Nanobody variants against a bacterial transcriptional regulator

The surface this nanobody covers combines an N-terminal loop with a largely nonpolar patch formed by helices and their adjoining turns. It belongs to a transcriptional regulator from Pseudomonadota, or possibly one domain of it. All structures and binding outcomes here are computed predictions, not assay results.

Target sequence: MNSNIRGACLQPAGPHFQRPSGDEVREVLHLAGFTAGQASRAVGLGAQGDRTVRRWISEESAIPYACWALLCEFAGLGCIWKSD

Starting nanobody: EVQLVESGGGVVQPGRSLRLSCAASGFAIRSRVMHWVRQAPGKGLEWIGNINYYGTTNYNPSLKSLVTISRDDSTNTLYLQMNSLRAEDTAIYYCARIGYRPYGGDTVVASFAYWGKGTLVTVSS

A model of the two together, with the target as the first chain:
């Protein structure tokens, strides 16, 4: 099974980081095996957090970097916040 | 070092049940989505199902009534319970974990980067 996520969105926070697309957020959830509700729980969102996750996927809202980084780690893509 | 070792395969009669094990080392098995896949003789890989951090399972719809995936975090072991085995379930069974390729180009590719050697299940009279 293969999935494609741009390397530009797997960078430390800063000028070289590009925000993931909604499709890339959806893919990371799939790799982590999460529903929107589970992703919300994993990144510490409160009530109605599954709606917030769905809004990231639809691109109605931008995913915060910290939430994206945590989801990437749950998905097995490593700790994107560390430079190398 | 990430290692996965499947066991529990063997020759079984049709209609019987079998439980396969996958011993993981080098990581906490809860921390990653774990998959079971199989490869029948002369065929491609078939995805069986997975289990996530919270213990939620997802299954190939064609196999859902026949299989159960579970995990024991204290022994770091993944299990596949198979029931009502048929000749067509003869295959090498693998547990697998997703990994990624380094940033070599514009895109990072996630794939089944970590596998065991597999355990052979033969369903025969």
């Amino acid at each position: 099974m293969n999935s494609n996520i741009r390397g530009a969105c797997l960078q430390p926070a800063g000028p070289h980081f590009q925000r993931p697309s909604g499709d890339e957020v959806r893919e990371v959830l799939h790799l982590a095996g999460f529903t929107a509700g589970q992703a919300s729980r994993a990144v510490g969102l409160g009530a109605q957090g599954d709606r917030t996750v769905r809004r990231w996927i639809s691109e109605e809202s931008a995913i915060p970097y910290a939430c994206w980084a945590l989801l990437c780690e749950f998905a097995g893509l490593g700790c994107i916040w560390k430079s190398d | 070092e990430v290692q996965l070792v499947e066991s529990g395969g063997g020759v079984v009669q049709p209609g019987r049940s079998l439980r396969l094990s996958c011993a993981a080392s080098g990581f906490a098995i809860r921390s990653r989505v774990m998959h079971w896949v199989r490869q029948a003789p002369g065929k491609g890989l078939e995805w069986i199902g997975n289990i996530n951090y919270y213990g939620t399972t997802n299954y190939n719809p064609s196999l859902k009534s026949l299989v159960t995936i579970s995990r024991d975090d204290s022994t770091n072991t993944l299990y596949l319970q198979m029931n009502s085995l048929r000749a067509e379930d003869t295959a090498i069974y693998y547990c697998a974990r997703i990994g990624y390729r380094p940033y070599g180009g514009d895109t990072v590719v996630a794939s089944f980067a970590y596998w065991g050697k597999g355990t052979l299940v033969t369903v025969s009279s």

Residues are numbered sequentially along each chain, without an antibody numbering scheme. In the binder's CDR2, Y53 and Y54 lie against target F34, while N52 hydrogen-bonds to the backbone of target G33. In CDR3, Y100 rests on target G76 and L77, and D106 and V108 pair backbone to backbone with the target's N-terminal loop. Each round mutates the current lead, initially the starting nanobody, and is compared with it.

1. Q: Does I98K confer improved recognition of the target?

A: No; predicted recognition is about the same. In CDR3, I98 only grazes target M1 and L31, and the lysine finds no lasting partner. Binder Y100 gains contact with target A75, while binder T107 loses contact with target N4. The mutation is not kept.

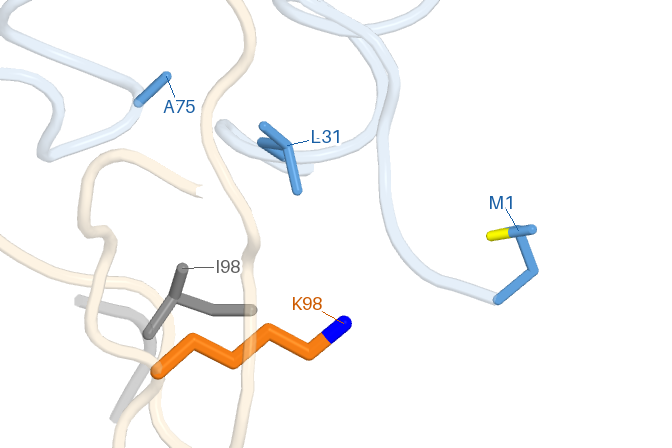
I98K with target M1, L31 and A75, showing the old side chain in gray, the new in orange and target residues in blue. Here and below, any dashes link polar atoms that lie close in one sampled model; the text follows the consensus of the predictions, so the two can differ.

2. Q: How would you describe the impact of H35V/A110T on binding?

A: Strongly negative, the prediction says. H35 in CDR1 brushes target M1, and A110 in CDR3 sits against target L31. The variant cannot be placed reliably on the target. A larger, more polar threonine may fit poorly beside that leucine, but neither mutation is tested alone.

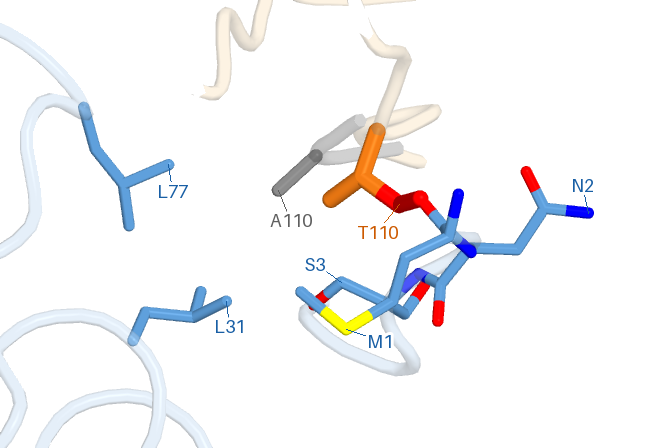
A110T with target M1, N2, S3, L31 and L77.

3. Q: Does the H35W/Y54Q/Y100T variant outperform the current lead at binding?

A: No, it is predicted to underperform. It enlarges peripheral H35 and removes two interface rings: Y54, against target F34, Q38, R41 and A42, and Y100, against target G76 and L77. Lost aromatic packing is a plausible cause, though no dependable structure shows the new contacts.

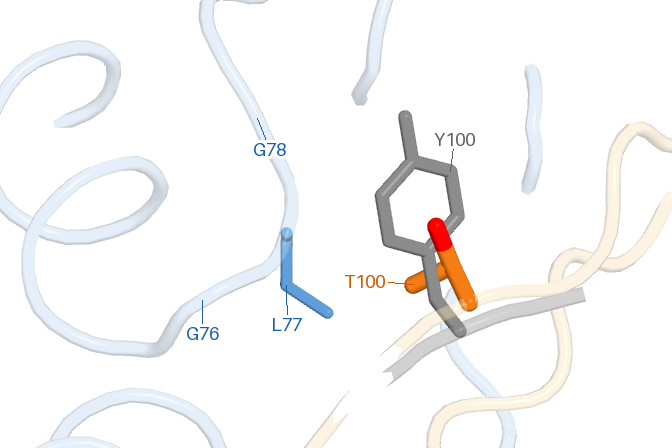
Y100T with target G76, L77 and G78.

4. Q: Does V108D favour or disfavour binding to the target?

A: It heavily disfavours predicted binding. V108 in CDR3 pairs with the backbone of target I5 and lays its side chain against target L10. The variant's placement is uncertain, but a carboxylate would probably be costly to strip of water beside a leucine.

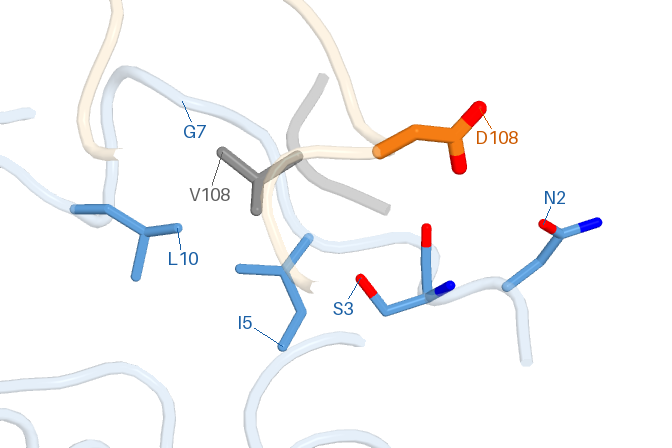
V108D with target N2, S3, I5, G7 and L10.

5. Q: Does the Y54W variant show enhanced affinity over the current lead?

A: No, predicted affinity is greatly diminished. Y54 nestles among target F34, Q38, R41 and A42, hydrogen-bonding to the alanine's backbone. Tryptophan yields no trustworthy complex. Its larger ring system may not fit, which suggests that being aromatic is not enough here.

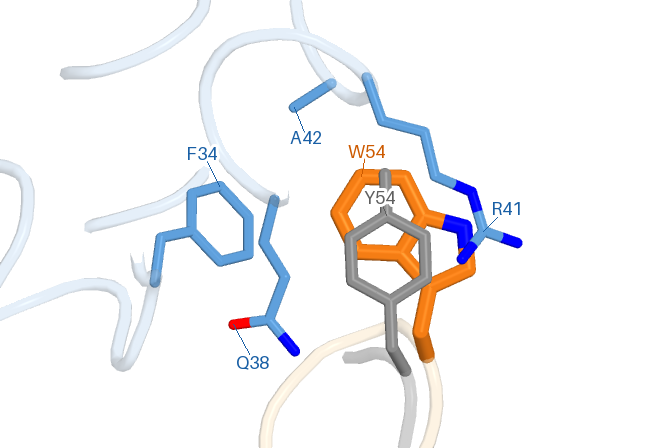
Y54W with target F34, Q38, R41 and A42.

6. Q: Does Y53F/T56F/D106G confer improved recognition of the target?

A: Yes, modelled recognition improves, and this becomes the current lead. In CDR2, F56 trades threonine's hydrogen bond to target Q38 for packing against target F34 and Q38, while F53 keeps target F74 but leaves target F34. In CDR3, G106 retains the backbone bond to target G7. Binder N52 loses its bond to target Q38, but it and binder N58 gain bonds to the backbones of target A32 and G33, respectively. Binder Y54 also reaches target F74. The added ring may help, although credit cannot be divided among the mutations.

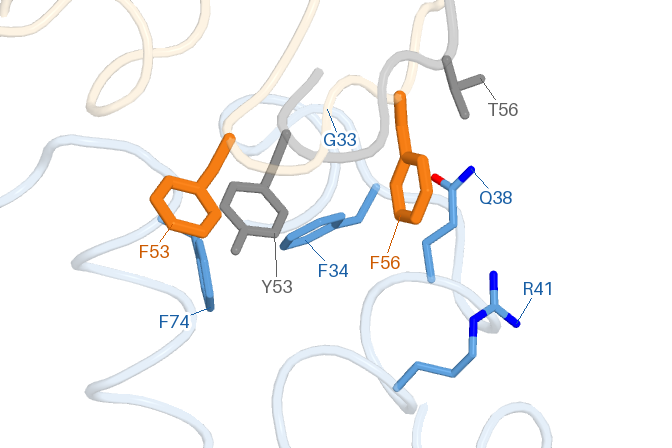
T56F and Y53F with target G33, F34, Q38, R41 and F74.

7. Q: How would you describe the impact of I98K on binding in this background?

A: Positive, by prediction, and it is carried forward. Isoleucine skims target M1 and L31; lysine lightly touches target N2, H30 and L31. Binder V108, V109 and A110 each lose a contact with the target's N-terminal loop, so the contacts do not explain the gain. Compare round 1: a mutation's effect can depend on the surrounding sequence.

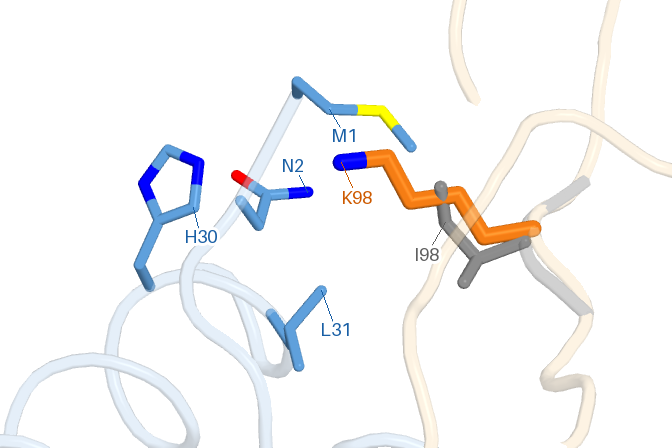
I98K with target M1, N2, H30 and L31.

8. Q: Does the F56Y/K98Q/G106L variant outperform the current lead at binding?

A: No, it is computed to underperform by a wide margin. It adds a hydroxyl to the ring against target F34 and Q38, removes the charge of K98, and adds bulk where G106 pairs with target G7. With no reliable arrangement of the two proteins, this round cannot single out a cause.

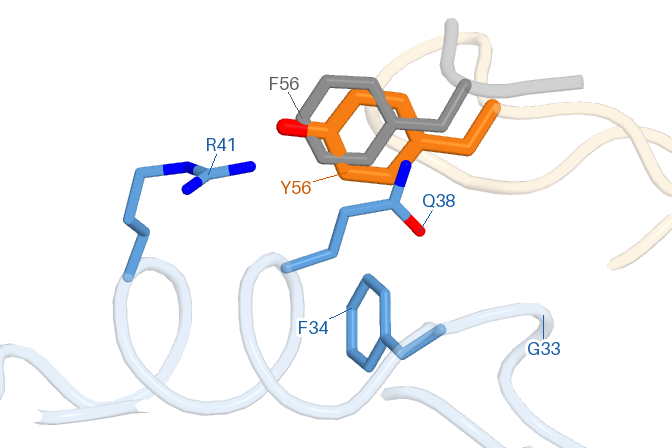
F56Y with target G33, F34, Q38 and R41.

9. Q: Does Y54L/G104D/V108I favour or disfavour binding?

A: It strongly disfavours binding in the model. In the current lead, Y54 touches target F34, A42 and F74, V108 pairs with target I5, and G104 in CDR3 has no regular partner. The variant's contacts are unresolved. Losing the ring, restricting the loop or enlarging the valine could each contribute.

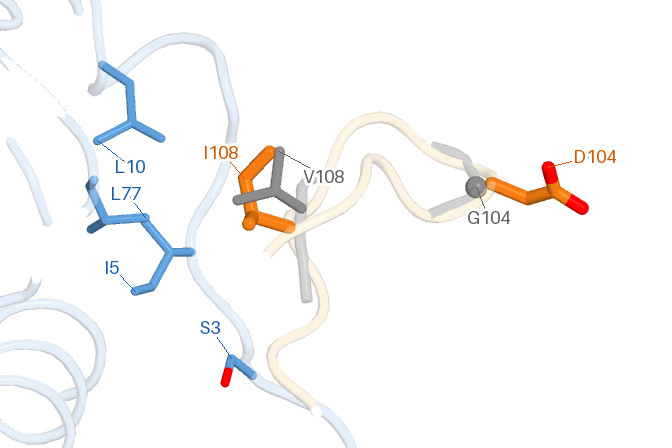
V108I and G104D with target S3, I5, L10 and L77.

10. Q: Does the N52Y variant show enhanced affinity over the current lead?

A: No, expected affinity is sharply diminished. N52 hydrogen-bonds to the backbone of target A32 and G33 and leans on target F34. Tyrosine leaves the binding geometry undetermined. A compact amide suits this close approach, where a long ring probably crowds the target and forfeits those bonds.

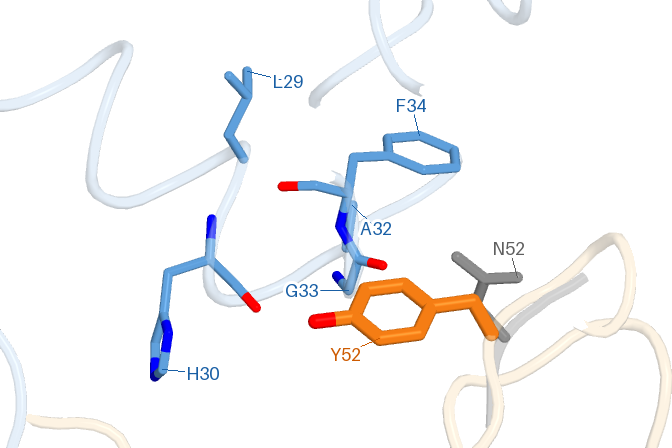
N52Y laid onto the earlier design's pose, with target A32, G33 and F34.

11. Q: Does Y54L alone confer improved recognition of the target?

A: No, predicted recognition worsens greatly, and no convincing complex emerges. Leucine is hydrophobic, but probably cannot span target F34, A42 and F74 as the flat tyrosine does. This mutation could account for round 9 by itself, leaving the effects of G104D and V108I open.

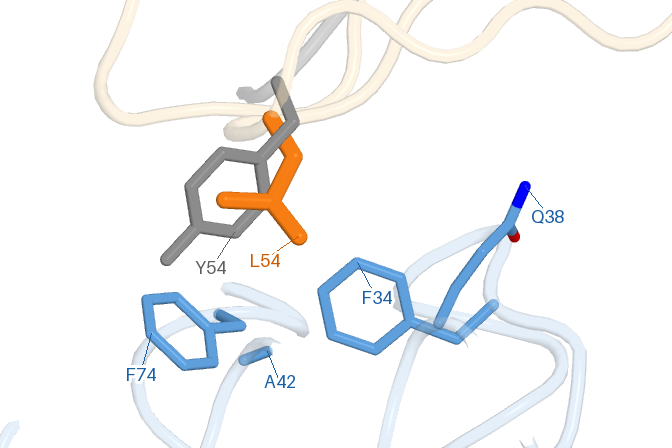
Y54L with target F34, Q38, A42 and F74.

12. Q: How would you describe the impact of F56Y/Y103G on binding?

A: Positive, as computed, and both mutations join the current lead. Y56 keeps phenylalanine's contacts with target F34 and Q38. In CDR3, packing between Y103 and target N4 gives way to a hydrogen bond from the G103 backbone. Binder T107 also gains a bond to target N4, while binder Y100 loses packing against target A75. Glycine may let the loop settle closer, though its effect is not isolated. Since F56Y is tolerated here, suspicion for round 8 shifts toward K98Q or G106L.

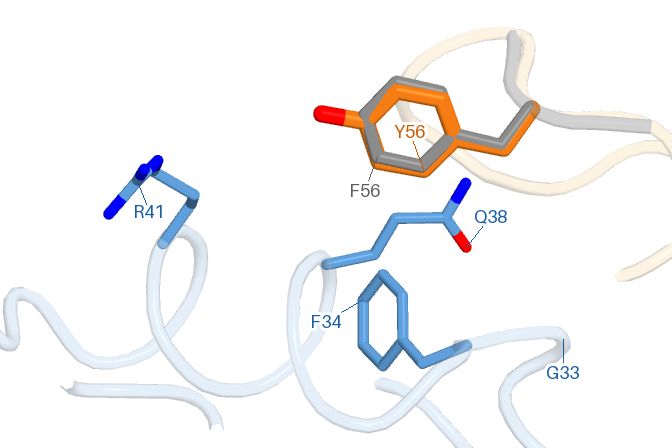
F56Y with target G33, F34, Q38 and R41.

13. Q: Does the T107H/V109Q variant outperform the current lead at binding?

A: No, it underperforms in the prediction. H107 still lies along target N4, I5 and R6 but lacks threonine's hydrogen bond to that asparagine. Q109 keeps valine's contact with target N2 and adds a hydrogen bond. Binder G103 loses its bond to target N4, and binder A110 leaves target L31. These losses seem to outweigh the gains, which include a salt bridge between binder R32 and target E73.

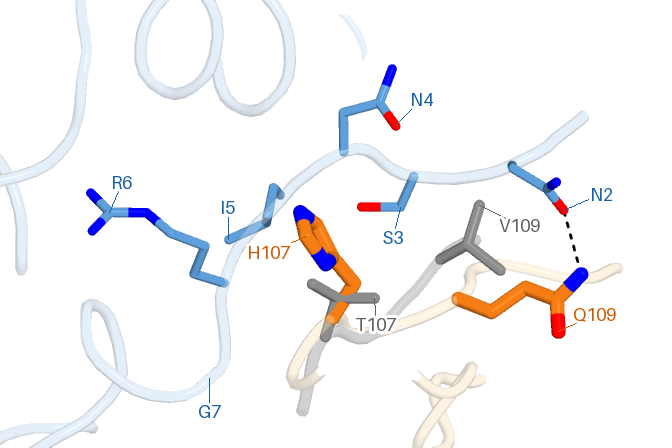
T107H and V109Q with target N2 through G7.

14. Q: Does F53W/Y54F/V109Q favour or disfavour binding?

A: It disfavours modelled binding. W53 still meets target F74, and F54 keeps target F34, A42 and F74. Q109 gives up valine's contact with target N2 and merely brushes target N4. That loss may matter, as might the larger ring or missing hydroxyl; their effects cannot be separated.

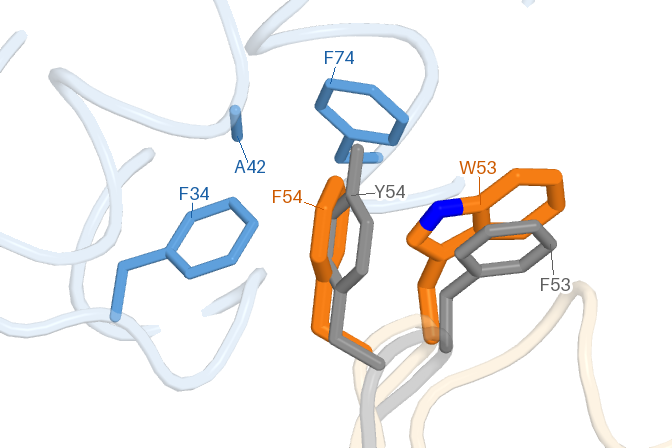
Y54F and F53W with target F34, A42 and F74.

15. Q: Does N52Y, in this background, give enhanced affinity over the current lead?

A: No, predicted affinity is again greatly diminished, with no credible placement for the variant. In the current lead, N52 still bonds to the backbone of target A32 and G33. The repeated result supports the inference that this site suits a small polar group better than a bulky ring.

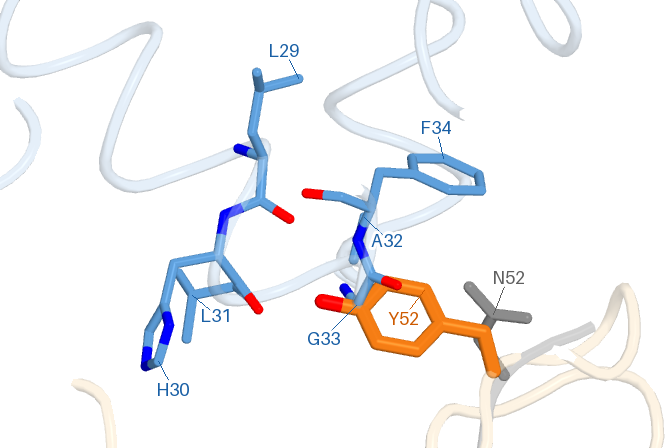
N52Y laid onto the earlier design's pose, with target L29 through F34.

16. Q: Does Y100H confer improved recognition of the target?

A: No, computed recognition is far worse. Y100 lies against target L31, G76 and L77 and hydrogen-bonds to the backbone of target A75. Histidine bonds to the backbone of target G76 instead and retains packing only with target L77. The smaller, more polar ring probably covers this nonpolar patch poorly, and renewed contact between binder V108 and target L10 does not compensate.

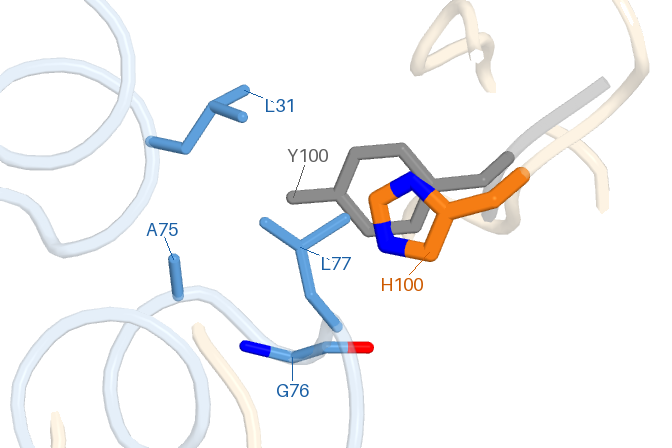
Y100H with target L31, A75, G76 and L77.

The best design overall comes from round 12 and carries Y53F/T56Y/I98K/Y103G/D106G. It is predicted to bind far better than the start, and its interface is modelled with confidence.

Final sequence: EVQLVESGGGVVQPGRSLRLSCAASGFAIRSRVMHWVRQAPGKGLEWIGNINFYGYTNYNPSLKSLVTISRDDSTNTLYLQMNSLRAEDTAIYYCARKGYRPGGGGTVVASFAYWGKGTLVTVSS

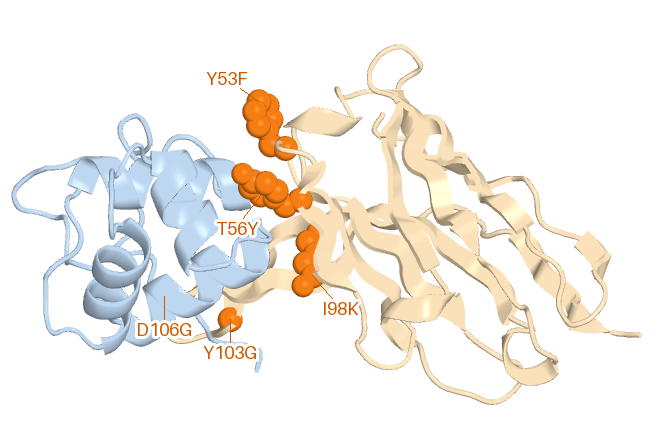
The whole final complex, with the target pale blue, the binder pale orange and side chains that differ from the start as orange spheres.

Against the target's helices and turns, the predictions favour aromatic binder residues: Y54 across target F34, A42 and F74, and Y100 against target L31 and L77. Binder F53 and Y56 add packing, though neither is tested alone. Binder N52 and N58 supply compact amides for the exposed target backbone at A32 and G33.

Along the target's N-terminal loop, they favour backbone bonds from binder G103, G106 and V108, with binder T107 bonding to target N4 and small nonpolar side chains at binder positions 109 and 110. Binder K98 helps in one background, for unclear reasons. The clearest things to avoid in the binder are tyrosine at 52, leucine or tryptophan at 54, histidine at 100 and aspartate at 108.